User: A tyrosine on one helix of this target, a polyketide cyclase from Eubacteriales, lies against the CDR-H3 loop of a designed antibody Fv. How do mutations in the antibody change the fit?

The target sequence is: MAEIICTMEERFPAPVETVWNLVTDLDHWQWRSDLKGLTITGPDTFTEHGRDGFSTRFTITCRKANALWEFTLENENLTGTWRGEFRAVEDGTRVTFTERIQPRKWWMRLFARRYLQSQQRRYFEDLQRTLVNRAP

The starting Fv is: VH: EVQLVESGGGLVQPGGSLRLSCAASGFTFDDYFLHWVRQAPGKGLEWVAYILNSENNKYYADSVKGRFTISADTSKNTAYLQMNSLRAEDTAVYYCARDSVIIGPGYGFEMTILYWGQGTLVTVSS VL: DIQMTQSPSSLSASVGDRVTITCRASQSIRDDLAWYQQKPGKAPKLLIYSADKLQSGVPSRFSGSRSGTDFTLTISSLQPEDFATYYCQQDDTPSYTFGQGTKVEIK

Backbone model:
Amino acid sequence: MAEIICTMEERFPAPVETVWNLVTDLDHWQWRSDLKGLTITGPDTFTEHGRDGFSTRFTITCRKANALWEFTLENENLTGTWRGEFRAVEDGTRVTFTERIQPRKWWMRLFARRYLQSQQRRYFEDLQRTLVNRAP
Amino acid sequence: EVQLVESGGGLVQPGGSLRLSCAASGFTFDDYFLHWVRQAPGKGLEWVAYILNSENNKYYADSVKGRFTISADTSKNTAYLQMNSLRAEDTAVYYCARDSVIIGPGYGFEMTILYWGQGTLVTVSS
Amino acid sequence: DIQMTQSPSSLSASVGDRVTITCRASQSIRDDLAWYQQKPGKAPKLLIYSADKLQSGVPSRFSGSRSGTDFTLTISSLQPEDFATYYCQQDDTPSYTFGQGTKVEIK
């Protein structure tokens, strides 16, 4: 099956360390509006519990502080990879998300790209709101 | 409001043909699977066919394959079931139904029939 | 085609009783199972999707569960309006087959 790939990039008005620490803090996930829970299952593994009732298993495959965070993801509907790139810029941080998924059923492919775009936009909106609410 | 209205049922002889229509409103027609499900008098539900948009994503139950054709006219928001070579066992109330392809925020992908029309009766009798 | 074997074909119960209906798939369908309620002369109504998820507007006395290829619909405290026929349907792989139905009658 061919992959569905979605890349989204956004600029955030905060230092790269601040953005990185917020994004990678698995103990304080509640800023995410798409989740009802998150369970750390091992040193490189965690499970996200979506508010839709589906749980997704993540395995961290690369971690370079303030620069790169990658993992694989898997649930009943799909497998995939996620790559988060963080770069300091003059007035903040540029974050680039790339998701690559392989849906398990053919019909899911018809909706997958729109889903990923919506998911990434929601993530970035949550992150912007959280960074603004912490700014003086 | 999602609405599905079936029409075109009636009495037909074995070997005959009949065309059912399902007029849809209240949603973006091309975004959802439309299904035909039938129920013989006093019997259970039997899935018949689905279509997504006008041309390329169709599937038929083995019991009707080769005799029934599902189609759609997206300009009229209407799906059709052309029934040929009808048999007594095709006698049923035919429901048009729309799925709830719901894409949840936690990688949830579902295709479950949610909305049903009122049904139209097809009687195949000599 | 995936066969869905539903049991019992009928049952009688009193208001307030716990009612359990089962459905077995002939092969793995993951969690791709729905439960419907149908009253005489009416179209079916979705109760449970994805094996255990309650559809919006459906009373919480309805619940679903899965063990392997065995699926269960439970009504925790039967109400007079629950007198109906219940169907399971697999929505994993076309044809999207239904179980044969379970008629629930009130004693």
């Amino acid at each position: 099956m061919a992959e569905i790939i979605c890349t989204m990039e956004e600029r955030f008005p905060a230092p790269v360390e601040t953005v990185w620490n917020l994004v990678t803090d698995l103990d304080h996930w509640q800023w995410r509006s798409d989740l009802k829970g998150l369970t750390i299952t091992g040193p490189d593994t965690f499970t996200e519990h979506g508010r839709d009732g589906f749980s997704t298993r993540f395995t961290i495959t690369c971690r370079k502080a303030n620069a790169l965070w990658e993992f694989t993801l898997e649930n009943e509907n799909l497998t995939g990879t996620w790559r988060g790139e963080f770069r300091a810029v003059e007035d903040g941080t540029r974050v680039t998300f790339t998701e690559r998924i392989q849906p398990r059923k053919w019909w899911m492919r018809l909706f997958a790209r729109r889903y990923l775009q919506s998911q990434q936009r929601r993530y970035f909106e949550d992150l912007q709101r959280t960074l603004v609410n912490r700014a003086p | 409001e999602v609405q599905l209205v079936e029409s075109g049922g009636g009495l037909v002889q074995p070997g005959g043909s009949l065309r059912l229509s399902c007029a849809a409103s209240g949603f973006t027609f091309d975004d959802y699977f439309l299904h035909w499900v039938r129920q013989a008098p006093g019997k259970g539900l039997e899935w018949v066919a689905y279509i997504l948009n006008s041309e390329n994503n169709k599937y038929y139950a083995d019991s009707v394959k080769g005799r029934f054709t599902i189609s759609a006219d997206t300009s009229k928001n209407t799906a059709y079931l052309q029934m040929n070579s009808l048999r007594a066992e095709d006698t049923a109330v035919y429901y048009c139904a729309r799925d709830s392809v719901i894409i949840g925020p936690g990688y949830g992908f579902e295709m479950t029939i949610l909305y049903w029309g009122q049904g139209t009766l097809v009687t195949v009798s000599s | 085609d995936i066969q869905m074997t539903q049991s019992p074909s009928s049952l009688s119960a009193s208001v307030g009783d716990r009612v359990t209906i089962t459905c077995r798939a002939s092969q793995s369908i993951r969690d791709d199972l729905a439960w419907y309620q149908q009253k005489p002369g009416k179209a079916p109504k979705l109760l449970i999707y994805s094996a255990d998820k309650l559809q919006s507007g459906v009373p919480s006395r309805f619940s679903g569960s899965r063990s392997g290829t065995d699926f269960t619909l439970t009504i925790s405290s039967l109400q007079p309006e629950d007198f109906a026929t219940y169907y399971c349907q697999q929505d994993d792989t076309p044809s999207y087959t239904f179980g044969q139905g379970t008629k629930v009658e009130i004693k």

Model: That tyrosine is Y115, in a site that includes helical W106, W107 and F111 and the loop residue D52. The structures and binding effects here are all a model's predictions, not measurements. Target residues have no prefix, while H: and L: mark the antibody's heavy and light chains, each numbered sequentially. Every mutant is compared with the reference, the best design so far.

User: What do H:Y50L and H:G108R do together?

Model: Predicted binding is weaker. In the reference, H:Y50 of CDR-H2 rests on W106, and the backbone of H:G108 in CDR-H3 hydrogen-bonds to D52. The model cannot place the mutant reliably, so its contacts are unknown. Losing the ring or crowding the loop could be responsible.

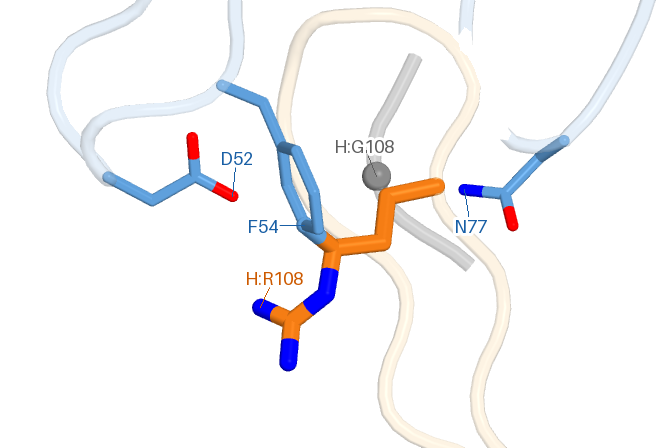
H:G108R near D52, F54 and N77, with the old side chain gray, the new one orange and target residues blue. In every panel, a dashed line is a polar contact in that particular model; only those that persist from model to model count as bonds in the text.

User: What about H:F109I?

Model: It is expected to reduce affinity. This CDR-H3 phenylalanine nestles among N77, W107, M108, A112 and Y115. The mutant's pose is uncertain, but a smaller, branched side chain probably fills that space less well than a flat ring.

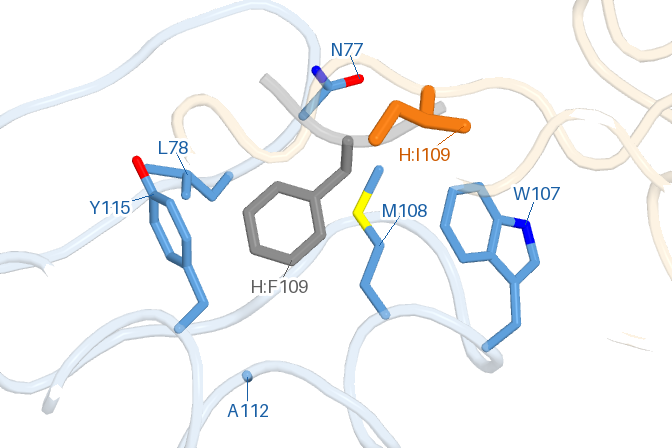
H:F109I with N77, W107, M108 and Y115.

User: And H:F33Y with H:F109Y?

Model: This mutant is a much poorer predicted binder. H:F33 in CDR-H1 originally lies against W106 and W107, so both rings have largely nonpolar surroundings. Added hydroxyls may be hard to accommodate there, though no dependable pose emerges and neither mutation is isolated.

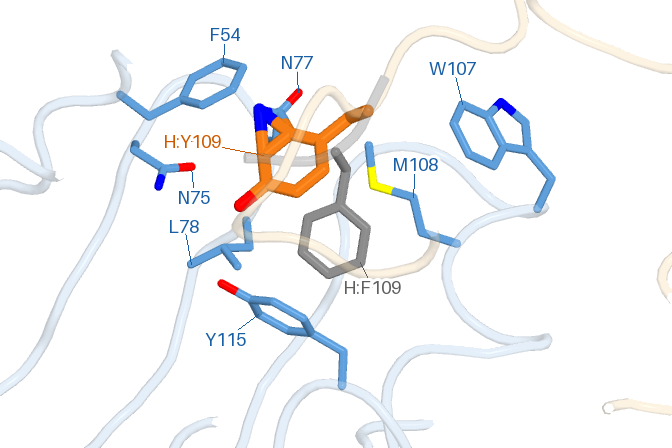
H:F109Y with F54, N77, W107, M108 and Y115.

User: How does H:P105H fare with L:K53W?

Model: Predicted binding is far weaker. H:P105 in CDR-H3 touches D34 and D52 and hydrogen-bonds to Y115 through the backbone, while L:K53 in CDR-L2 meets G53 and F54. Either bulky ring might disturb the fit, but the mutant's placement is too uncertain to tell.

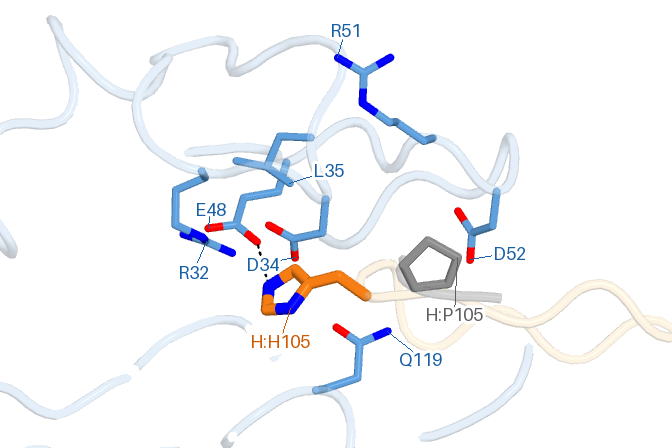
H:P105H with D34, L35, R51 and D52.

User: What happens with H:Y107W?

Model: It is expected to reduce affinity sharply. This CDR-H3 tyrosine sits among T56, L73, L78, Y115 and Q119. It hydrogen-bonds to E99 and Q119, with backbone bonds to N75, N77 and Y115. Tryptophan is larger and lacks the hydroxyl, which may be why no convincing pose appears.

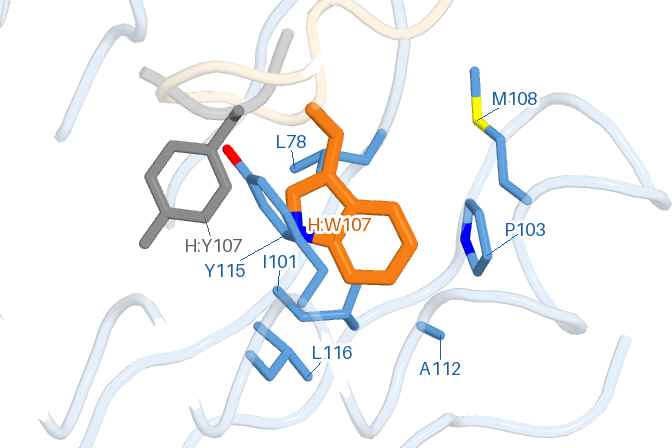
H:Y107W with L78, M108, A112 and Y115.

User: And H:G108D?

Model: Predicted binding is much weaker, with the bound arrangement unresolved. Aspartate puts a negative charge where glycine's backbone bonds to acidic D52. Since the arginine-containing mutant also loses, the problem may be room or backbone shape as well as charge.

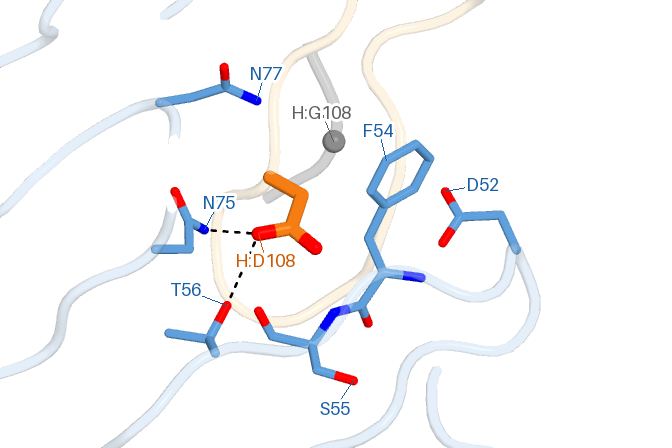
H:G108D with D52, F54, T56 and N77.

User: What does H:I103P do?

Model: Predicted binding is essentially unchanged, so the reference stays. Proline keeps this CDR-H3 position against F111 and Y115, and H:E55 picks up contact with L110. Either nonpolar side chain seems adequate for that aromatic surface.

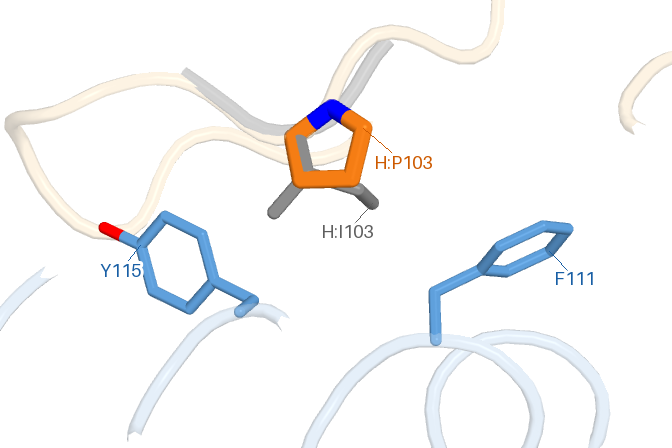
H:I103P with F111 and Y115.

User: How about H:Y107I?

Model: It is a far poorer predicted binder, without a trustworthy pose. Isoleucine has neither tyrosine's reach nor a side-chain group that can bond to E99 and Q119. Taken with the tryptophan result, this suggests the pocket needs both the ring's shape and its polar tip.

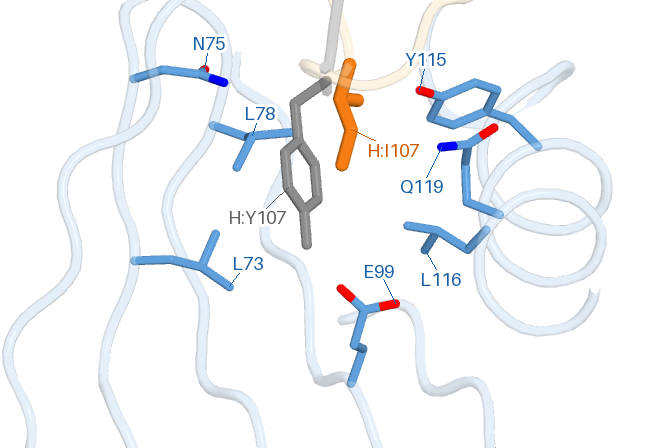
H:Y107I with L73, L78, E99, Y115 and Q119.

User: What comes of H:G106S with L:R30Y?

Model: The pair is expected to enhance affinity greatly, and this mutant becomes the reference. In CDR-H3, serine keeps glycine's backbone bond to D52. In CDR-L1, arginine only grazes E76 and R104, whereas tyrosine settles against R104, which also gains a salt bridge with L:D32. H:L52 shifts from L110 to W106, H:Y50 leaves W106, and H:E55 reaches L110. Removing a positive charge beside R104 plausibly helps, but the credit cannot be divided between the mutations.

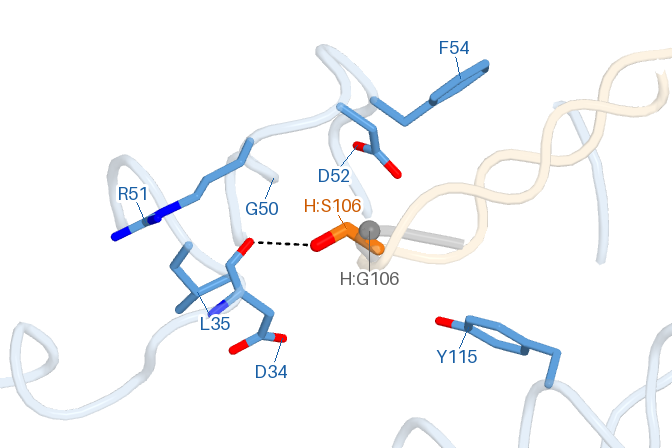
H:G106S with D34, R51, D52, F54 and Y115.

User: And L:D92Y on that background?

Model: Predicted binding is stronger, so it is carried forward. This CDR-L3 position gives up a salt bridge with R104, and the tyrosine merely brushes W106. The gain may be indirect: H:F33 reaches L110, H:Y50 returns to W106 and H:L52 moves from W106 to F111, although H:E55 loses L110 and H:N57 loses W106.

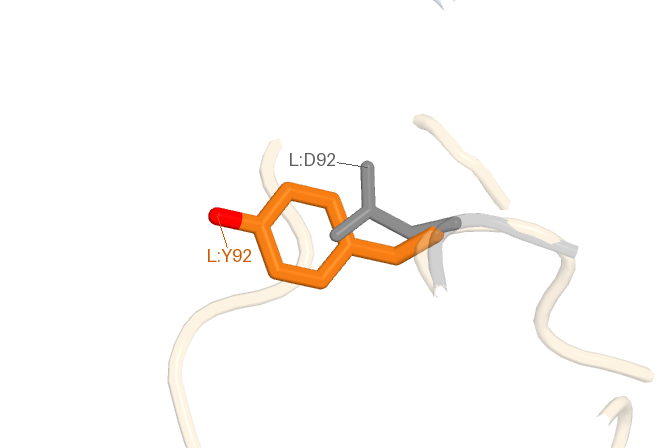
L:D92Y, with the old binder laid onto the new pose and no target residue near enough to draw.

User: What about H:F33Y with H:G108H?

Model: Together they are expected to reduce affinity substantially. H:Y33 keeps L110 and F111 but loses W106. H:H108 hydrogen-bonds to D52 and touches F54, yet the backbone bond of H:S106 switches from D52 to T56. H:E110 also leaves F54, and L:D91 loses its backbone bond to W106. The histidine may displace the loop, though the tyrosine could share the blame.

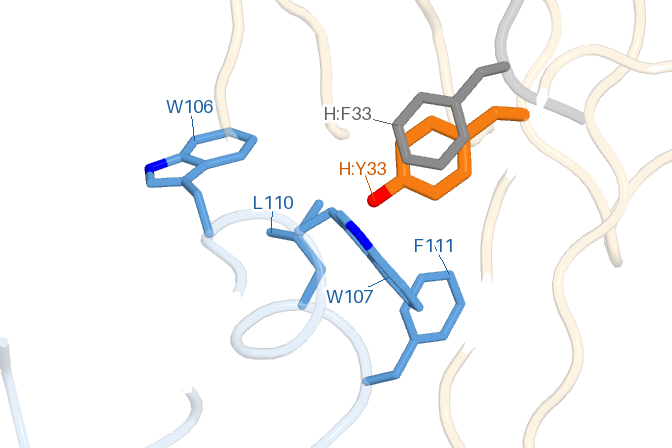
H:F33Y with W106, W107, L110 and F111.

User: And H:S106V with H:F109Y?

Model: The result is a much poorer predicted binder. Valine loses the backbone bond to D52 and finds no lasting partner. H:Y109 lies against F54, away from phenylalanine's neighbors N77, W107, M108 and Y115. H:I103 loses Y115, and H:P105 trades D34 and D52 for packing on Y115. The loop seems to be reseated, through either mutation or both, and a new salt bridge from H:E110 to K105 does not compensate.

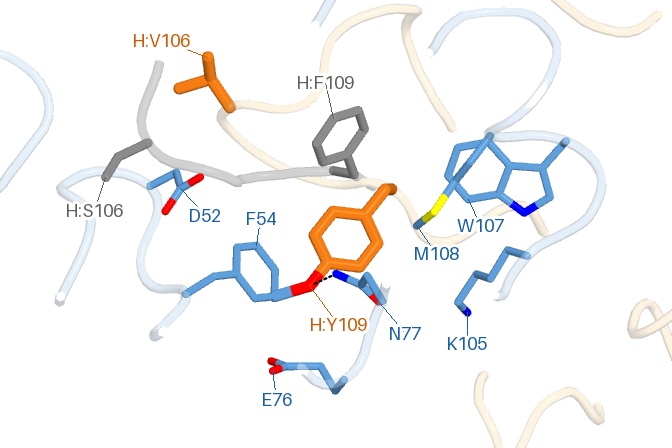
H:S106V and H:F109Y near D52, F54, N77 and W107, with the old binder laid onto the new pose.

User: What does H:P105E do?

Model: It is expected to enhance affinity and joins the reference. Glutamate keeps proline's contact with D34 and backbone bond to Y115, while adding contact with R122 and hydrogen bonds with D52. Unlike proline, it has a backbone NH to donate, and its charge suits a nearby arginine. These gains apparently outweigh its closeness to acidic D52. The earlier histidine also has an NH, but it is shaped differently and comes paired with L:K53W.

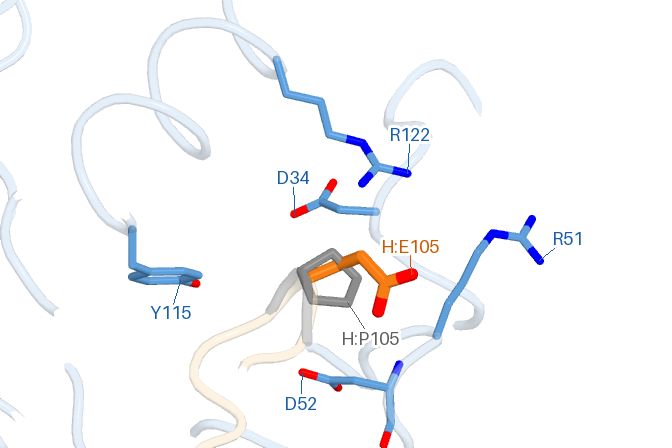
H:P105E with D34, R51, D52, Y115 and R122.

User: How does L:Y30E fare?

Model: Predicted binding is far weaker. Glutamate replaces the ring's contact with R104 by a salt bridge, and further bridges link H:D31 to R114, H:E105 to R122 and L:D32 to K105. Meanwhile H:E105 loses its bond to the backbone of D52, and H:F109 its backbone bond to K105. These changes do not fully explain so large a drop, but R104 may prefer a broad ring beside it.

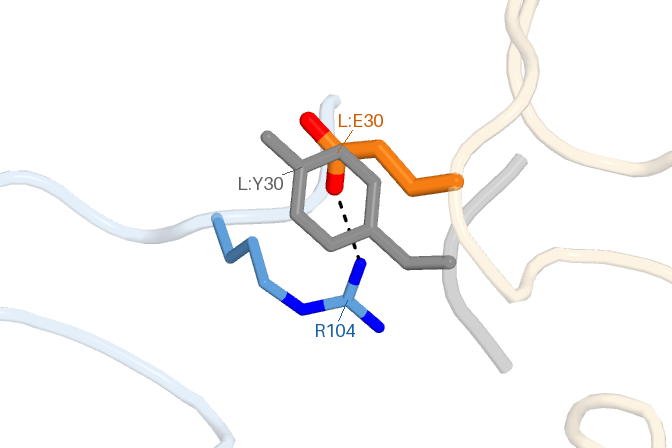
L:Y30E with R104.

User: Which design is best overall?

Model: The one carrying H:P105E, H:G106S, L:R30Y and L:D92Y. It is a far better predicted binder than the start, with a confidently modelled interface.

Its sequence is: VH: EVQLVESGGGLVQPGGSLRLSCAASGFTFDDYFLHWVRQAPGKGLEWVAYILNSENNKYYADSVKGRFTISADTSKNTAYLQMNSLRAEDTAVYYCARDSVIIGESYGFEMTILYWGQGTLVTVSS VL: DIQMTQSPSSLSASVGDRVTITCRASQSIYDDLAWYQQKPGKAPKLLIYSADKLQSGVPSRFSGSRSGTDFTLTISSLQPEDFATYYCQQDYTPSYTFGQGTKVEIK

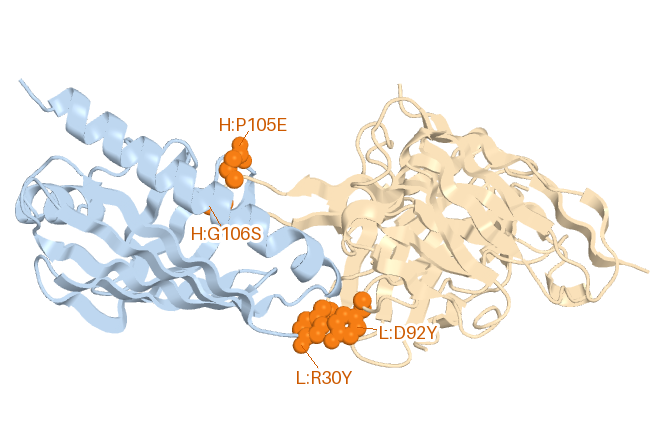
The final complex, with the target pale blue, the binder pale orange and side chains that differ from the start as orange spheres.

User: So what does this target want from a binder?

Model: The predictions favor a CDR-H3 anchored by tyrosine at H:107, reaching E99 and Q119, and phenylalanine at H:109, against W107, M108 and Y115. They favor small residues bonding to D52 through the backbone, namely serine at H:106 and glycine at H:108, with glutamate at H:105 near R122. Isoleucine or proline serves at H:103.

Around that loop, the favored design covers the W106 to F111 helix with nonpolar or aromatic H:F33, H:Y50 and H:L52, and has tyrosines at L:30, against R104, and at L:92. The predictions argue against replacing either anchor or enlarging H:108 and, from paired mutations only, against tyrosine at H:33 or valine at H:106. They also warn against trading the ring at L:30 for a charge, since extra salt bridges alone do not ensure stronger predicted binding.